# Substitutions in a minibinder directed at a CarD-like protein

The surface covered by the binder consisted mainly of β-strands and adjoining loops, with hydrophobic and charged side chains interspersed. It belonged to a CarD-like/TRCF RNAP-interacting domain-containing protein from Terrisporobacter. All structures and binding changes described here were predicted computationally, and none was confirmed by measurement.

Target sequence: MFNKNDYIIYGAMSVCKVVDIIEEENIYIGRKSYYVIQPVYSDKNTIIKVPTDNKKVFMRHLLSEKEVMSIIKSIPNIEVLKIDNDRQRSEHFKSVIKNSVCEELAQVVKSITINEQEKLSIGKKLSKTDEDFKKAAEKLIDEEFATVLNIPVQDVSSFILNHIPK

Starting sequence of the 74-residue minibinder: MKMTLEDAVKVIKNALASVSSESVELIKDKDGVQFWLGKDEDSDDYVLAFADYRYTDGKRHFYIEYGTKDELLN

Modelled complex:
Amino acid sequence: MFNKNDYIIYGAMSVCKVVDIIEEENIYIGRKSYYVIQPVYSDKNTIIKVPTDNKKVFMRHLLSEKEVMSIIKSIPNIEVLKIDNDRQRSEHFKSVIKNSVCEELAQVVKSITINEQEKLSIGKKLSKTDEDFKKAAEKLIDEEFATVLNIPVQDVSSFILNHIPK
Amino acid sequence: MKMTLEDAVKVIKNALASVSSESVELIKDKDGVQFWLGKDEDSDDYVLAFADYRYTDGKRHFYIEYGTKDELLN
């Protein structure tokens, strides 16, 4: 259940604000109750009405500051994923992004970042697919952490690096 | 302003990333509302996005609905 003025994660759209809860009648879908949500950082000129009985797209409240800091401190201990099959790896990454679990998102980013460093050392680049997964996972992490910590989105990466245990 | 296919694909996939970009199509444009349909690759469900371009506030207004094709289109 979400209330007016709540900040939430809505699918891959990432951090949105619930700006209203309304009931509307539409000739195609009848009378329904909707959360009116607006992306906070990207696509700010978009307003989306989502049924309050939505069970398909993942929606949740933001983490607490304590939970965010706990995840940051856990990053050195996160296991790097080694999935050899490209299709299986992509399906796993899609699932993680769809479910928006921050620890799993951090694992995706860590795993791809390490792979990127290994490829760079032999003069190669990430695949477009892996690059896109990294960007999607980073967006979800960065927007949520920025909102919870009350810092600019572009400062989140530096903040994380400065607060990781050595 | 009416939404392009590119805009509709972006909004739908931001809501549900498993929707096939190639499945996104405009199925109706009537009375200031565009109806965009997309197929979820991971289920039997579809996403129906209503792009209401009657607003003059400089913002894009979407409704997002989920369900089987029959549930959405009756």

The binder's fourth strand paired with the target backbone at Asn45, Ile47 and Lys49, while its first helix lay against target Tyr10, Ala12 and Met13. All substitutions were made in the binder. Each design was built on and compared with the baseline, meaning the best design up to that point.

## The first helix and the paired strand

The predicted binding verdict for N14G was an improvement. Binder Asn14 had formed backbone hydrogen bonds with target Ala12 and Met13 and rested against Met13. Glycine kept the hydrogen bonds without the packing, and the salt bridge from binder Lys10 to target Asp43 was lost. Having no side chain, glycine may have suited this close approach of backbones better. N14G was carried forward.

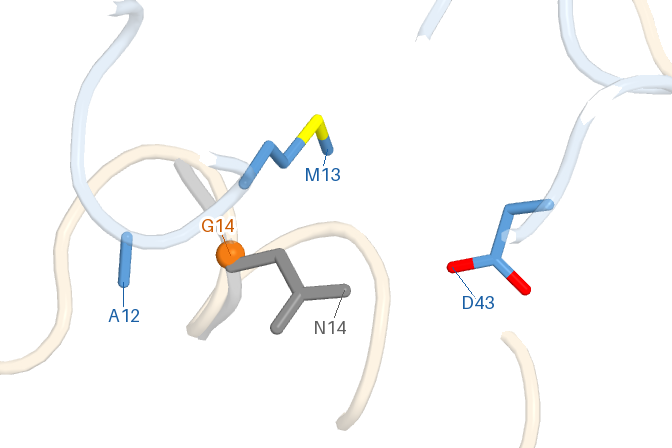
N14G beside target Ala12, Met13 and Asp43, with the old side chain in gray, the new residue in orange and target residues in blue. Each close-up shows one of several predicted models, with close polar atoms joined by dashes; the description keeps to bonds found in a majority of the models.

For binding to the target, R60K was computed to be beneficial. Lysine retained arginine's backbone hydrogen bonds to target Asn45 and Ile47. Elsewhere, salt bridges formed from binder Asp52 to target Lys49 and from binder Arg54 to target Glu24, although Asp52 also approached the like charge of Glu24. The benefit may therefore have been indirect. R60K joined the baseline.

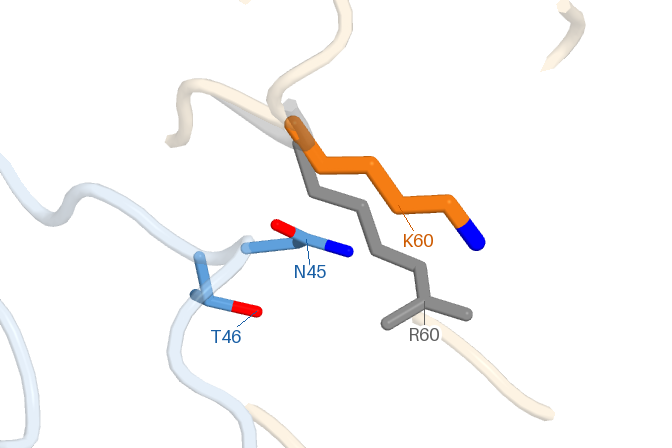
R60K with target Asn45 and Thr46.

For the V11R variant, predicted affinity declined sharply. Binder Val11 had sat against target Ile48, whereas arginine lay against target Met13, formed a salt bridge with Asp43 and hydrogen-bonded to Thr46. The salt bridges of binder Asp52 and Arg54 disappeared. The new polar contacts apparently could not compensate for placing a long, charged residue at a hydrophobic contact, and valine was retained.

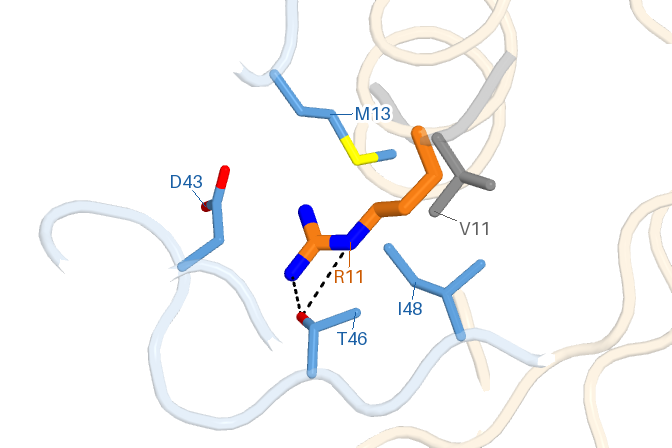
V11R among target Met13, Asp43, Thr46 and Ile48.

With H61R/F62L in the binder, affinity was expected to fall steeply. Binder Arg61 only grazed target Ile47, which histidine had leaned on. Binder Leu62 preserved the backbone pairing and the contact with target Thr46 but, unlike phenylalanine, did not reach Ile48. The salt bridges of binder Asp52 and Arg54 were also lost. Poorer packing along the strand was a plausible cause, though neither substitution was isolated, and neither was kept.

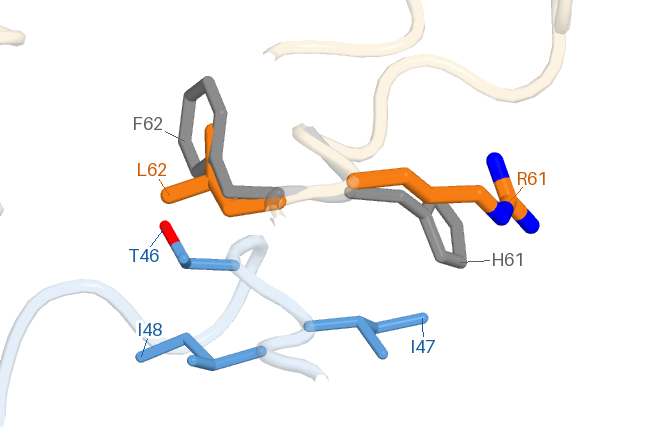
H61R/F62L opposite target Thr46, Ile47 and Ile48.

The modelled effect of F62K/Y66M was strongly unfavorable for binding. In the baseline, binder Phe62 had contacted target Thr46 and Ile48, while binder Tyr66 had hydrogen-bonded to target Tyr10 and lain against Pro51, Asn54, Lys56 and Val57. The variant could not be placed reliably on the target, so its contacts offered no explanation. Both aromatic residues were retained.

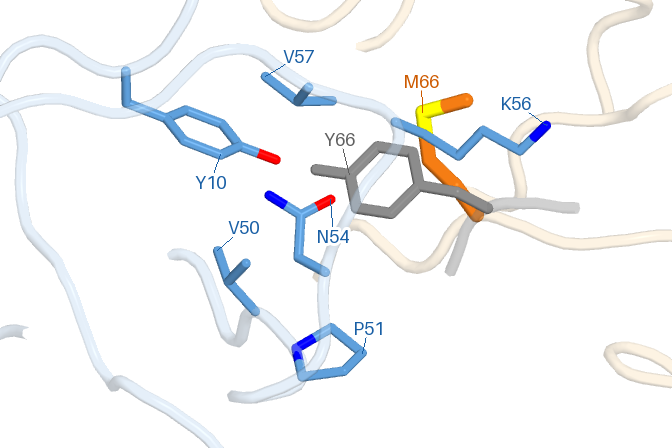
Y66M with target Tyr10, Val50, Pro51, Asn54, Lys56 and Val57.

## The sheet face and the target loop at Tyr28

The L16V/E65F mutant was predicted to bind more avidly than the baseline. Binder position 16 only brushed target Val57 with either residue. Binder Glu65 had touched target Ile29, with a salt bridge to Lys32 and a hydrogen bond to Tyr34; phenylalanine instead packed against all of these and Pro51. Binder Phe50 also reached target Tyr28, while the salt bridges of binder Asp52 and Arg54 were lost. This patch may favor broad nonpolar coverage, but the substitutions were not tested separately. Both were carried forward.

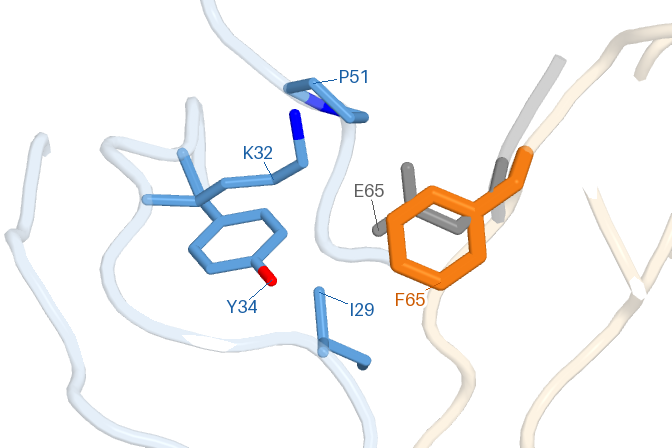
E65F with target Ile29, Lys32, Tyr34 and Pro51.

For Y55L/Y63K, the computed verdict was that binding worsened. Binder Tyr55 had hydrogen-bonded to target Lys49, whereas leucine made no lasting contact. Binder Tyr63 had hydrogen-bonded to target Glu24 and Lys49 and packed against them as well as Ile29 and Tyr34. Lysine kept only a salt bridge to Glu24 and packing against Lys49. Losing either tyrosine could have accounted for the decline, and the pair was set aside.

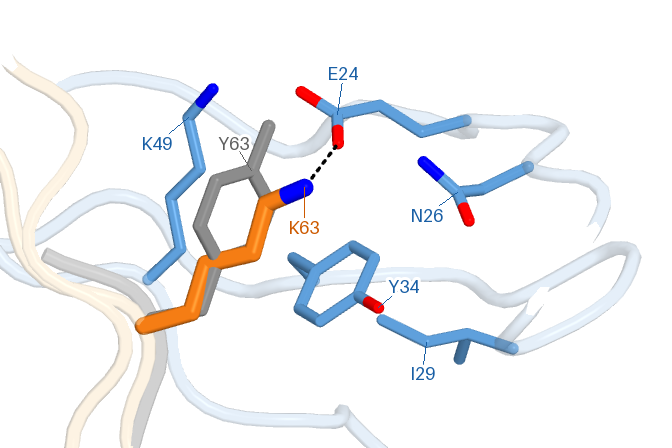
Y63K with target Glu24, Asn26, Ile29, Tyr34 and Lys49.

For binding to the target, V33L was predicted to be neutral. Valine and leucine both rested against target Tyr28, suggesting that the longer side chain added little. A new hydrogen bond from binder Asp31 to that tyrosine brought no evident advantage, and the baseline stood.

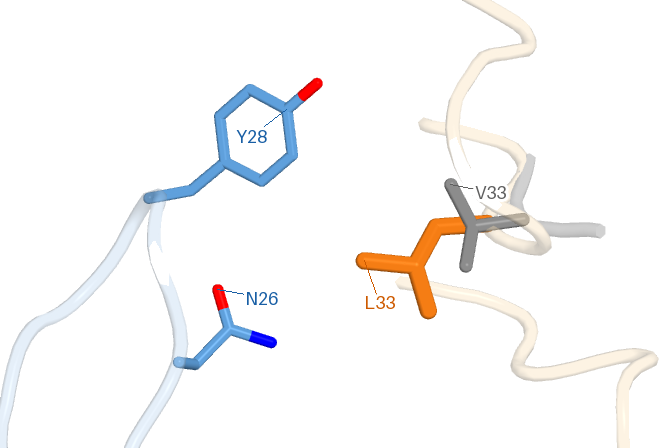
V33L near target Asn26 and Tyr28.

For the D45W/Y63E variant, modelled affinity declined. Binder Trp45 lay against target Lys56 in place of the aspartate's salt bridge. Binder Glu63 formed a salt bridge with target Lys49 and a hydrogen bond with Asn26, but lacked the tyrosine's contacts with Glu24, Ile29 and Tyr34. Packing by neighboring binder residues around target Tyr28 and Ile29 also thinned. Either substitution may have contributed, and neither was adopted.

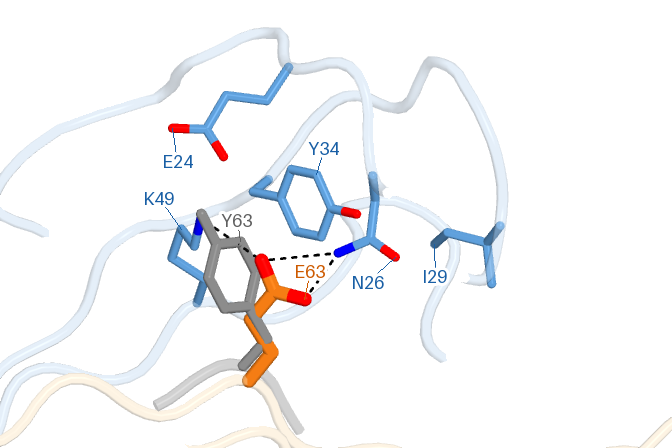
Y63E, from the D45W/Y63E design, with target Glu24, Asn26, Ile29, Tyr34 and Lys49.

With F35I in the binder, affinity was expected to hold steady. Binder Phe35 had leaned on target Tyr28, while isoleucine made no persistent contact with the target. This aromatic contact thus appeared dispensable, although phenylalanine stayed in the baseline.

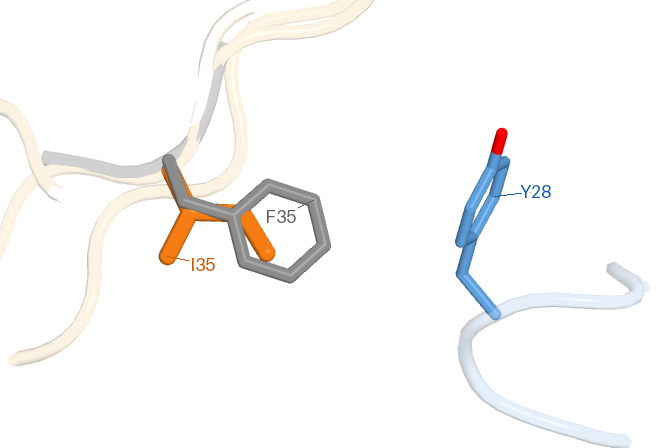
F35I and target Tyr28.

## Around target Tyr10 and Ile48

The predicted effect of A15L was unfavorable for binding. Binder Ala15 had fitted against target Tyr10, and leucine kept that contact while extending to Val57. Since the added contact did not help, the larger side chain may have crowded the space between the helix and the target. Alanine was kept.

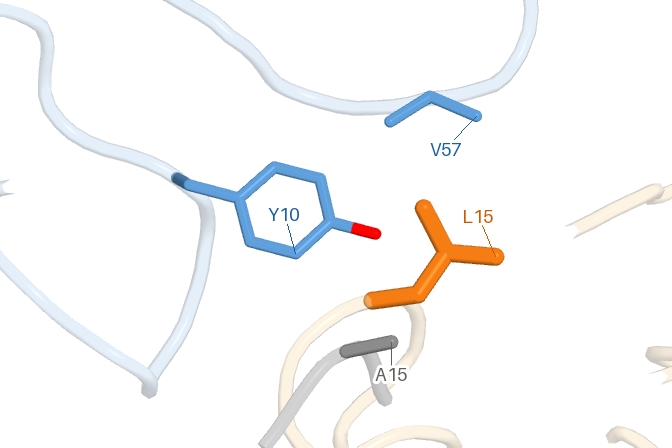
A15L beside target Tyr10 and Val57.

The K60N/I64Y mutant was predicted to bind far less avidly than the baseline. Binder Asn60 maintained the backbone hydrogen bonds to target Asn45 and Ile47. Binder Tyr64, like isoleucine, contacted target Ile48 and paired with the backbone of Lys49. These similar contacts did not explain the drop. A bulky ring might have fitted poorly at position 64, but an effect of K60N could not be excluded, and both were discarded.

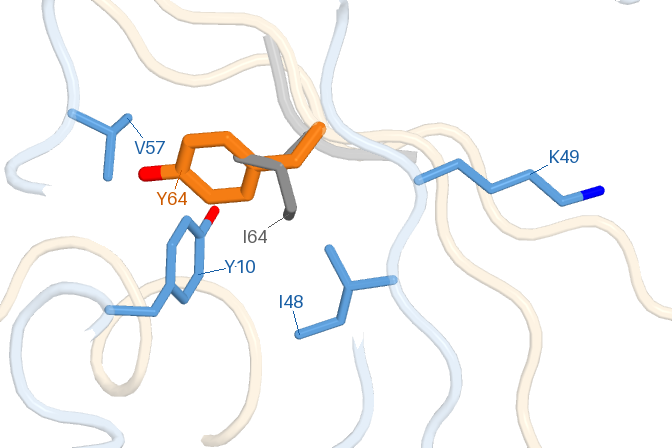
I64Y with target Tyr10, Ile48, Lys49 and Val57.

## Side chains facing target Tyr28 and Ile47

The computed verdict on F35W was that binding stayed about level. Tryptophan lay against target Tyr28 as phenylalanine had, and binder Asp42 was no longer near the like charge of target Glu91. Together with F35I, this suggested that position 35 tolerated hydrophobic residues of quite different sizes. The baseline was unchanged.

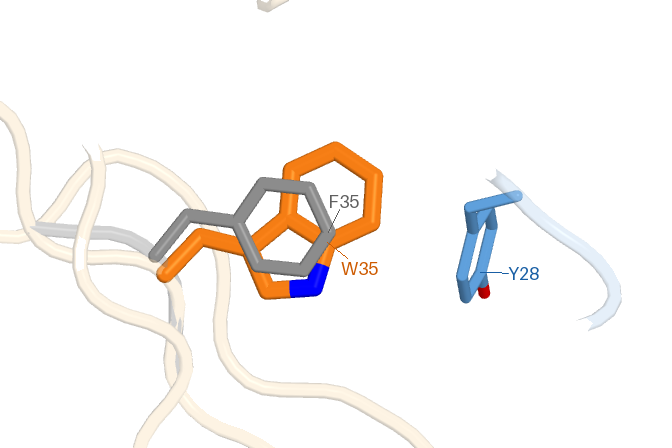
F35W and target Tyr28.

For binding to the target, H61Y was modelled as neutral. Tyrosine preserved histidine's packing against target Ile47, so either ring seemed adequate. Elsewhere, binder Val16, Ala17 and Asp40 gained contacts with target Phe58, Ile97 and Lys98, respectively, while binder Phe50 lost target Tyr28 and binder Phe65 lost target Lys32. These shifts may have offset one another, and histidine was retained.

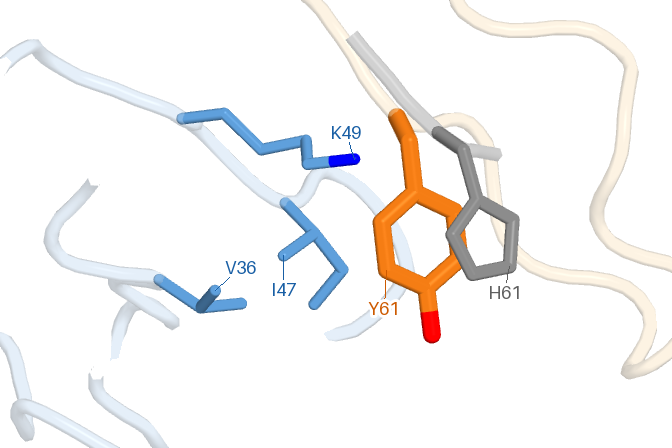
H61Y with target Val36, Ile47 and Lys49.

For the V33S variant, predicted affinity held steady. Serine scarcely reached target Tyr28, against which valine had rested, and binder Asp31 gained a hydrogen bond to that tyrosine. As with V33L, the extent of packing at position 33 appeared to matter little. The substitution was not carried forward.

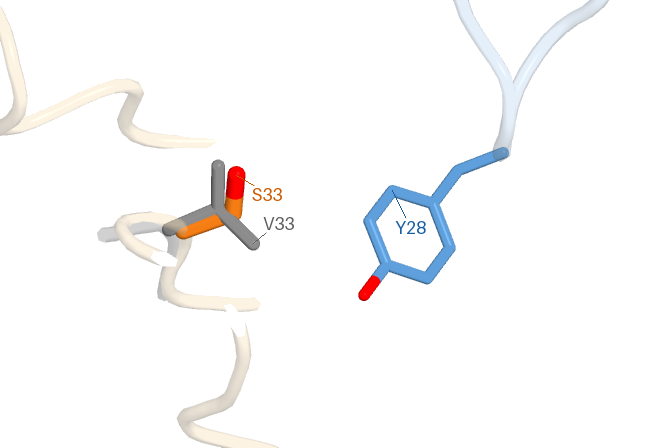
V33S and target Tyr28.

## Helix, loop and sheet contacts across the site

With A15Y in the binder, affinity was expected to fall. Alanine had contacted only target Tyr10; tyrosine also reached Val50 and Phe58 and hydrogen-bonded to Asn54 and the Lys56 backbone. However, binder Asp45 lost its salt bridge to target Lys56, and binder Tyr66 lost contact with target Val57. Taken with A15L, this implied that a large residue disturbed the local fit despite touching more of the target. Alanine again remained.

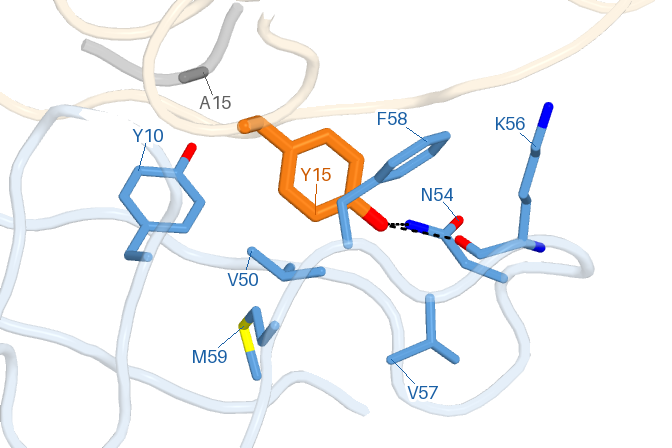
A15Y among target Tyr10, Val50, Asn54, Lys56, Val57, Phe58 and Met59.

The computed effect of G58H was neutral for binding. At this binder loop position, glycine and histidine alike made only marginal contact with target Asn45. The added ring probably lay outside the interface proper, and it was not adopted.

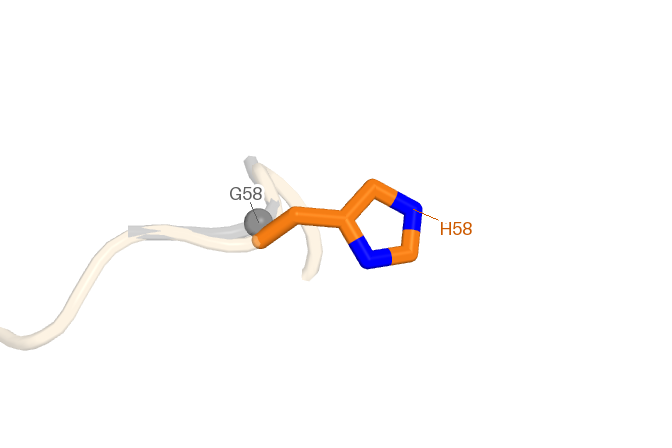
G58H, with no target residue near enough to be drawn.

The Y63E mutant was predicted to bind less avidly than the baseline. Glutamate formed a salt bridge with target Lys49 and a hydrogen bond with Tyr34, but it lost Ile29 and placed a negative charge near target Glu24, to which tyrosine had hydrogen-bonded. Binder Phe50 also lost target Ile29. Consistent with the paired substitutions at this position, a neutral, polar ring seemed better suited than a charged group to a site flanked by opposite charges. Tyrosine was retained.

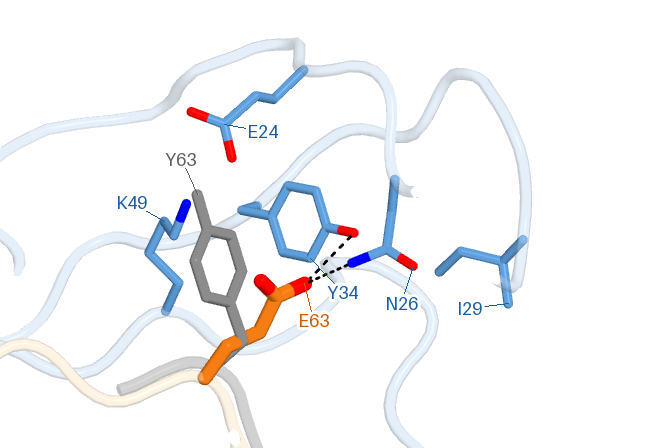
Y63E with target Glu24, Asn26, Ile29, Tyr34 and Lys49.

The predicted verdict on F50I was essentially unchanged binding. Binder Phe50, on the third strand, had spanned target Tyr28 and Ile29, whereas isoleucine touched Ile29 alone. Once more, an individual contact with target Tyr28 appeared expendable. The baseline was kept.

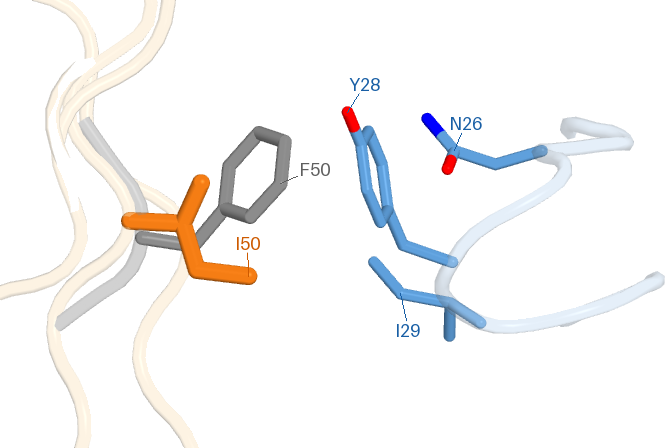
F50I near target Asn26, Tyr28 and Ile29.

## The interface as a whole

The best design overall carried N14G/L16V/R60K/E65F. It was predicted to bind far better than the starting design, and its interface was modelled with confidence.

Final sequence: MKMTLEDAVKVIKGAVASVSSESVELIKDKDGVQFWLGKDEDSDDYVLAFADYRYTDGKKHFYIFYGTKDELLN

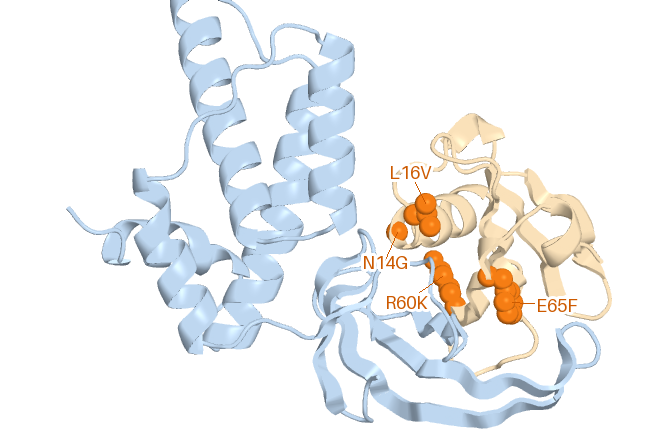
The final complex, with the target in pale blue, the binder in pale orange and side chains that differ from the start as orange spheres.

The predictions favored a binder whose fourth strand paired with the target backbone from Asn45 to Lys49 and bore well-fitted side chains. On that strand, they preferred lysine to arginine at position 60, accepted histidine or tyrosine at 61, and favored tyrosine at 63, between target Glu24 and Lys49. Binder Phe62, Ile64, Phe65 and Tyr66 were also favored, though only on evidence from paired substitutions. The binder helix was best served by compact residues: valine at 11 against target Ile48, glycine at 14 beside target Ala12 and Met13, and alanine at 15 against target Tyr10.

Binder positions 33, 35, 50 and 58 tolerated the substitutions tried without gaining from them. The predictions argued against arginine at 11, bulky residues at 15 and a charged replacement for the tyrosine at 63, even where these side chains made new contacts with the target.